# Designing an antibody Fv against a Bacillus DUF6973 domain-containing protein

Target: MNMAKAYYPSSTHNGKGDAFRHSYWNALMCKSIGCSNAKIVADNHERYNPGPQKEHDMDYYNNQKGRDMYQWRVHNGWSVSPQAMADNLRQDIRNGLLKYISYQYDSNGSLWWTNQ

Starting Fv, numbered sequentially along each chain (H: marks heavy, L: light, and target residues have no prefix): VH: QVQLVQSGAEVVKPGASVKVSCKASGYTFTSYSIHWVRQAPGQGLEWIGSIGPAKGFTNYAQKFQGRATLTVDTSISTAYMELSRLRSDDTAVYYCTRSPVKRRQGLDVWGKGTTVTVSS VL: DIVMTQTPLSLSVTPGQPASISCKSSQSLLDSDGDNYLSWYLQKPGQSPQSLIYKASNRFSGVPDRFSGSGSGTDFTLKISRVEAEDVGVYYCGQNLEPPVTFGSGTKVEIK

All structures and binding effects described here are computed predictions, and none has been measured.

## H:F57Y and L:P99G

With H:F57Y and L:P99G together, predicted binding is sharply reduced. In the starting design, H:F57 of CDR-H2 rests against W72 and H75 on a target helix, while L:P99 of CDR-L3 lies against W78 in the following loop. The variant has no reliable pose to inspect. Glycine removes a ring and loosens the backbone, and tyrosine adds a polar group, so either could be responsible. The starting Fv remains the working design.

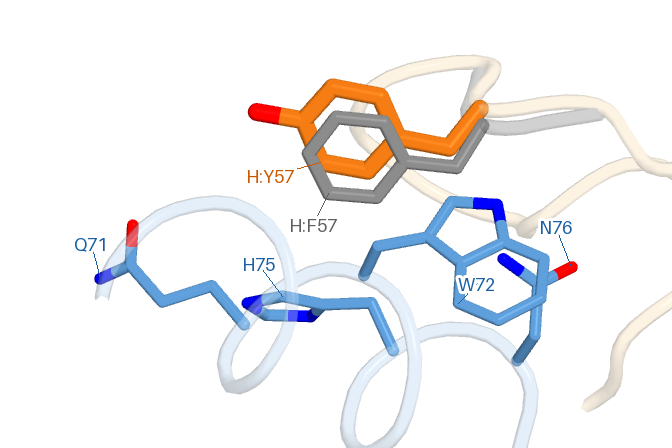
H:F57Y laid onto the earlier pose near Q71, W72, H75 and N76, with the old side chain gray, the new one orange and target residues blue. These views use one predicted model apiece and draw its polar contacts as dashes; some don't hold up in repeat predictions, and the text doesn't count them.

## L:L97Y

L:L97Y, in CDR-L3, increases predicted affinity. The leucine only grazes W78 and S79. The tyrosine reaches a second helix, lying against A84 and D87 and hydrogen-bonding to D87, while its backbone bonds to R73. A ring tipped with a hydrogen-bond donor plausibly suits a small alanine beside an aspartate.

The heavy chain adjusts too: H:S33 meets N76, and H:W47 and H:S50 engage W72. The L:E98 salt bridge to R73 and the H:R104 contacts with G77 are lost. This variant becomes the working design.

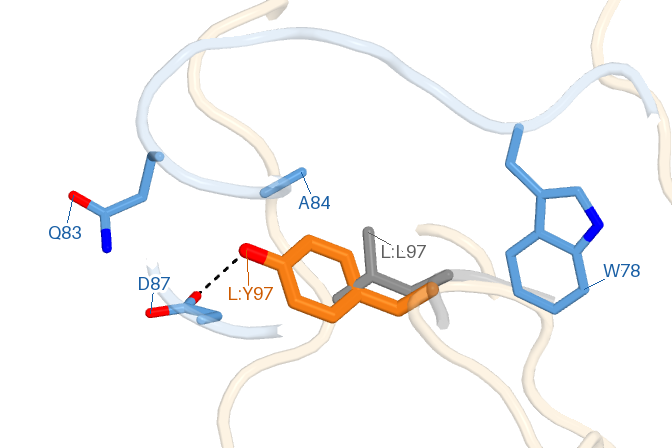
L:L97Y with the old binder laid onto the new pose, showing W78, Q83, A84 and D87.

## L:Y97F

Computed binding goes down steeply with L:Y97F. The phenylalanine merely brushes W78, giving up the contacts with R73, A84 and D87. H:W47 and H:S50 let go of W72, and L:D31 loses its bond to S81, although the L:E98 salt bridge returns. Since only a hydroxyl is removed, its bond to D87 probably holds the ring in place. The tyrosine stays.

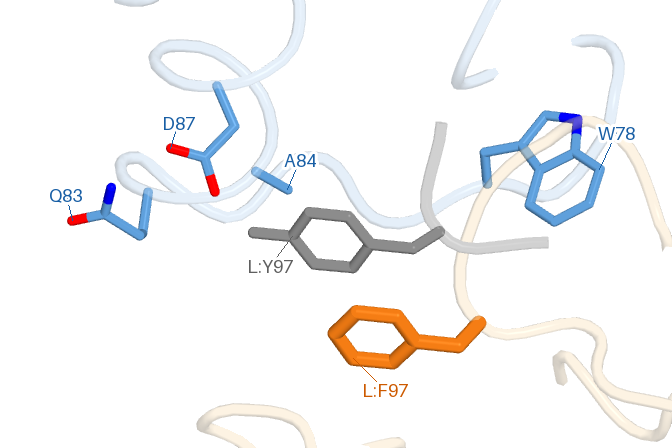
L:Y97F shown with W78, Q83, A84 and D87.

## H:S50R and L:D31P

Pairing H:S50R with L:D31P greatly reduces predicted binding. In the working design, H:S50 of CDR-H2 hydrogen-bonds to W72 and N76, and L:D31 of CDR-L1 to S79 and S81. The variant cannot be placed with confidence. Arginine may be too long for the serine's site, and proline has no side-chain acceptor for the target's serines. Neither is kept.

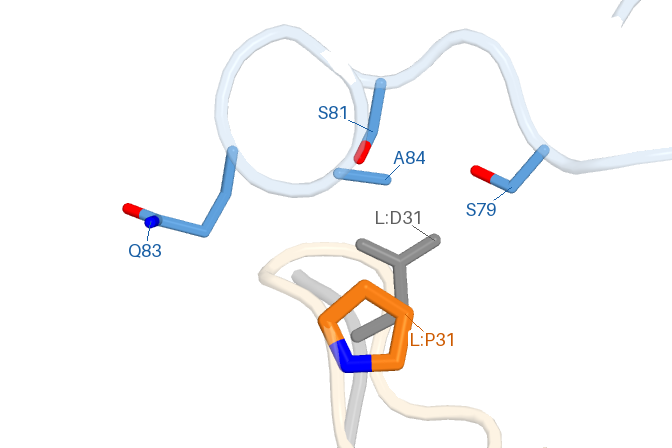
L:D31P laid onto the earlier pose, beside S79, S81, Q83 and A84.

## H:G52Q and H:P100H

Predicted affinity decreases markedly for H:G52Q with H:P100H. H:G52 bonds to N76 through its backbone, a close approach that may leave little room for a side chain. H:P100, in CDR-H3, hardly reaches G77 but could help shape its own loop. With no dependable pose, these remain guesses, and both mutations are dropped.

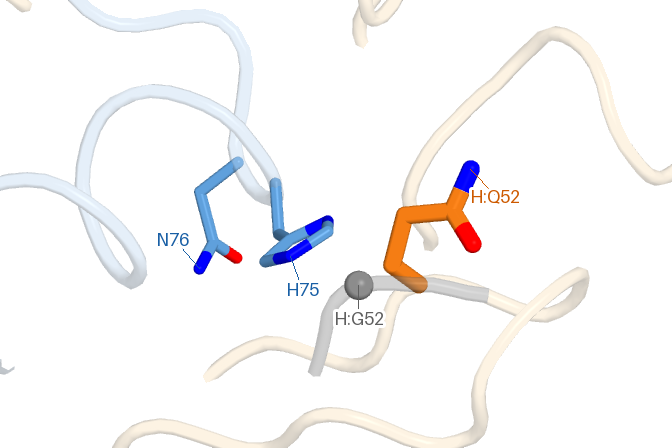
H:G52Q shown with H75 and N76.

## H:P53R

H:P53R leaves predicted binding essentially unchanged. The CDR-H2 proline just skims H75, whereas the arginine forms a main-chain hydrogen bond with it, perhaps using the amide hydrogen that proline lacks. Meanwhile H:G52 loses its bond to N76 and H:W47 leaves W72. The exchange appears roughly even, and the working design keeps proline.

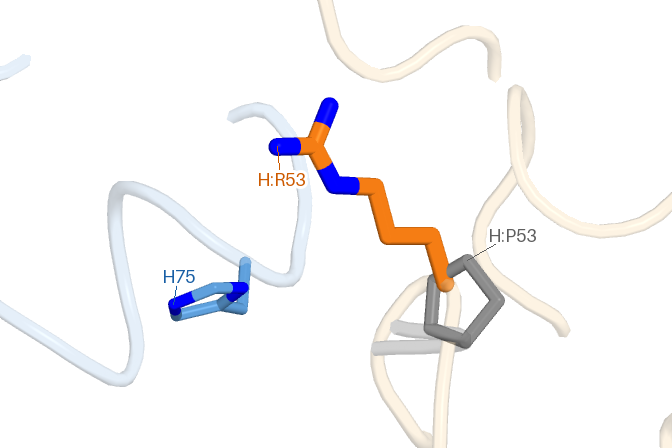
H:P53R shown with H75.

## L:Y37F

L:Y37F lowers computed binding substantially. Both rings sit against S79 from CDR-L1, so the local contact does not explain the result. Farther away, H:W47 moves from W72 to W78, H:S50 loses its bond to W72, and H:F57 loses its backbone bond to N76, while H:R104 regains G77. The hydroxyl may support the binding site indirectly, and L:Y37 is retained.

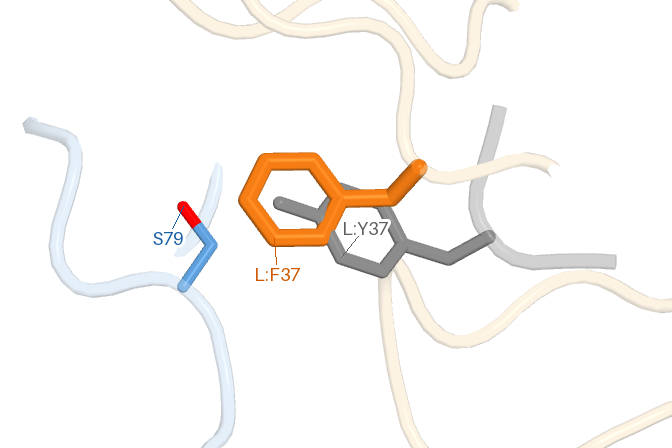
L:Y37F shown with S79.

## H:V101I, H:R104P and L:D31N

Combining H:V101I, H:R104P and L:D31N decreases predicted affinity by a wide margin. Beforehand, CDR-H3 sets H:V101 against H75 and G77 and H:R104 against S79, while L:D31 bonds to S79 and S81. Afterward no trustworthy pose emerges. Proline could distort CDR-H3, and asparagine gives up the aspartate's charge, but the effects cannot be separated. The working design stands.

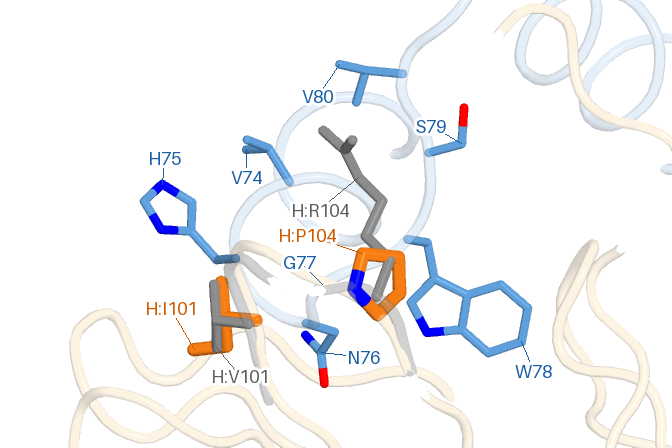
H:V101I and H:R104P laid onto the earlier pose, along target residues V74 through V80.

## L:Y97M, L:E98Y and L:P99Y

When CDR-L3 takes L:Y97M, L:E98Y and L:P99Y, predicted binding is strongly reduced. The working design has L:Y97 at R73, A84 and D87, L:E98 bonded to Q91, and L:P99 against W72 and W78 with a backbone bond to Q91.

The variant docks differently. L:M97 makes a backbone bond to Q71, L:Y98 lies against C35, S36 and Q71, and L:Y99 touches V74 and bonds to H75. These contacts apparently fail to replace the hold on the D87 helix, and the variant is set aside.

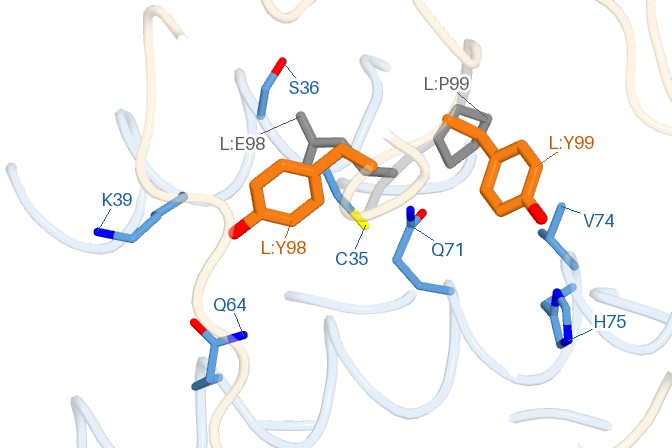
L:E98Y and L:P99Y with the old binder laid onto the new pose, showing C35, S36, K39, Q64, Q71, V74 and H75.

## H:P100Q and L:D31L

Computed binding goes far down with H:P100Q and L:D31L, and the pose becomes uncertain. Leucine cannot reproduce the bonds from L:D31 to S79 and S81, and replacing H:P100, at the edge of G77, may relax CDR-H3. Neither position has been changed alone, so the cause stays open. Both keep their original residues.

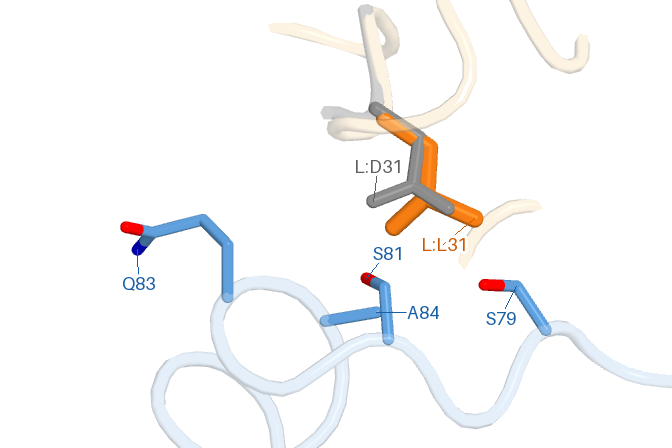
L:D31L laid onto the earlier pose, beside S79, S81, Q83 and A84.

## H:H35I, H:G52H and L:Y97M

The set H:H35I, H:G52H and L:Y97M brings a large decrease in predicted affinity. H:H35, in CDR-H1, has only glancing contact with N76 and W78. Histidine at H:52 could crowd the backbone bond to N76, and methionine lacks the L:Y97 hydroxyl that serves D87. No convincing pose is available to check either idea, and nothing carries forward.

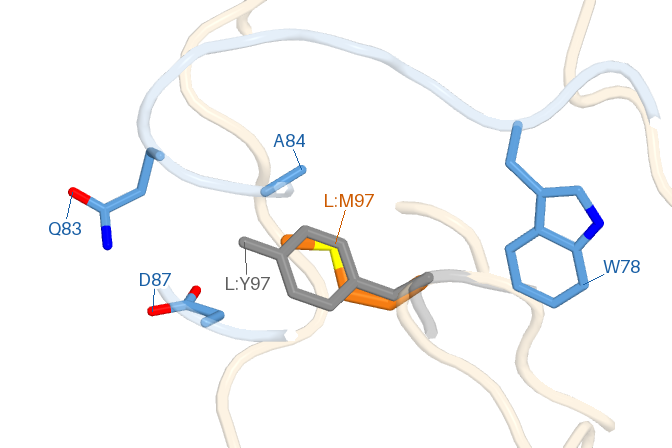
L:Y97M laid onto the earlier pose, near W78, Q83, A84 and D87.

## H:V101I, L:N96T and L:E98L

Predicted binding is improved by H:V101I, L:N96T and L:E98L together. H:I101 keeps the valine's contacts with H75 and G77, and L:T96 meets W78 as the asparagine does. L:L98 gives up the glutamate's hydrogen bond to Q91 but lies along D87, N88 and Q91. L:P99 also reaches N88, and H:R104 recovers G77.

Broader packing and one less negative charge near D87 could explain the gain, though no mutation is isolated. All three enter the working design.

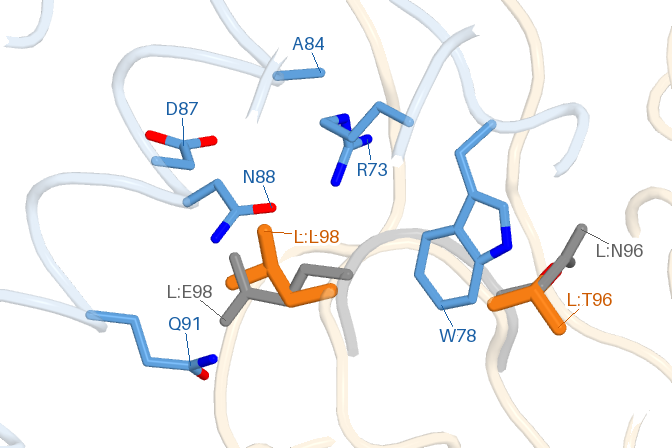
L:E98L and L:N96T shown with R73, W78, A84, D87, N88 and Q91.

## H:I101T and H:R104Q

With H:I101T and H:R104Q, computed binding holds about level. H:T101 keeps H75, adds N76 and replaces packing against G77 with a main-chain bond. H:Q104 also bonds backbone to backbone with G77, but lacks the arginine's reach to W78 and S79. L:L30, L:S32 and L:Y97 pick up Q83, while bonds from H:I51 to N76 and L:S32 to S81 disappear. Gains and losses seem to cancel, so the working design stays as it is.

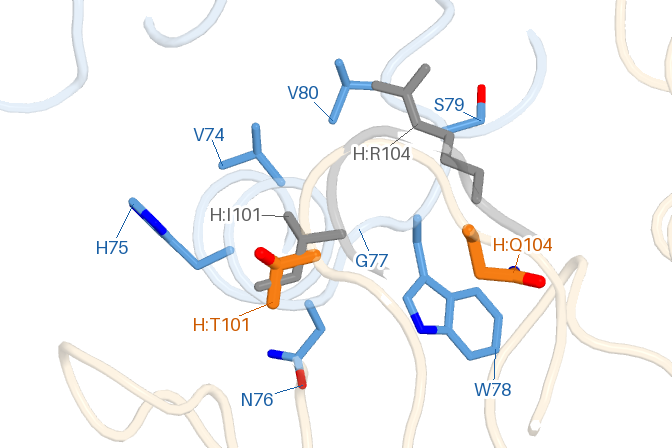
H:I101T and H:R104Q shown along target residues V74 through V80.

## H:H35G and H:S99K

Predicted affinity increases with H:H35G and H:S99K. H:H35 scarcely meets W78, and the glycine makes no consistent target contact. Neither does H:S99 of CDR-H3, but the lysine hydrogen-bonds to the G77 backbone and lies against W78. Its amine suits an exposed carbonyl, and its long aliphatic stem suits an indole. Removing the histidine may make room for it, though the two are only tested together. Both are adopted.

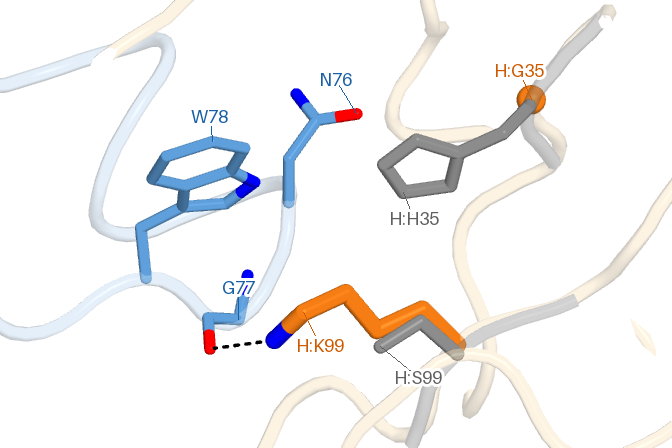
H:S99K and H:H35G shown with N76, G77 and W78.

## The resulting design

The best design carries H:H35G, H:S99K, H:V101I, L:N96T, L:L97Y and L:E98L. Its predicted binding is greatly improved over the start, and its interface is modelled with confidence.

Sequence: VH: QVQLVQSGAEVVKPGASVKVSCKASGYTFTSYSIGWVRQAPGQGLEWIGSIGPAKGFTNYAQKFQGRATLTVDTSISTAYMELSRLRSDDTAVYYCTRKPIKRRQGLDVWGKGTTVTVSS VL: DIVMTQTPLSLSVTPGQPASISCKSSQSLLDSDGDNYLSWYLQKPGQSPQSLIYKASNRFSGVPDRFSGSGSGTDFTLKISRVEAEDVGVYYCGQTYLPPVTFGSGTKVEIK

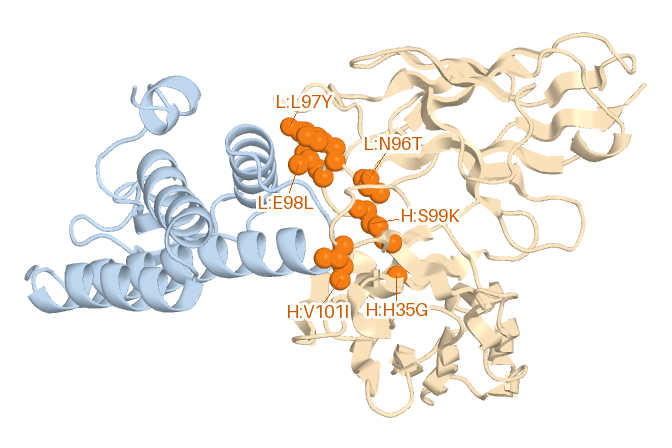
The whole final complex, with the target pale blue, the binder pale orange and side chains that differ from the start as orange spheres.

## What this target wants

The predictions favor a binder spanning two helices and the loop between them. At the first helix, N76 takes hydrogen bonds from the small H:S33 and H:S50 and from the CDR-H2 backbone, while H:F57 covers Q71 and H75 and H:N59 meets W72. At the loop, G77 and W78 suit the long H:K99 and H:R104, with compact H:I101, L:T96, L:P99 and L:V101 packed around them. S79 and S81 pair with the acceptor L:D31. The second helix suits a hydroxyl-bearing ring at L:97 for D87, beside a nonpolar L:98 along N88 and Q91.

The clearest changes to avoid are removing the hydroxyl from L:Y97 or L:Y37, each of which alone sharply reduces predicted binding. Enlarging H:S50 or H:G52 and replacing L:D31, L:P99 or H:P100 also look unfavorable, though only in combinations. H:P53R, and H:I101T with H:R104Q, are tolerated without a predicted gain.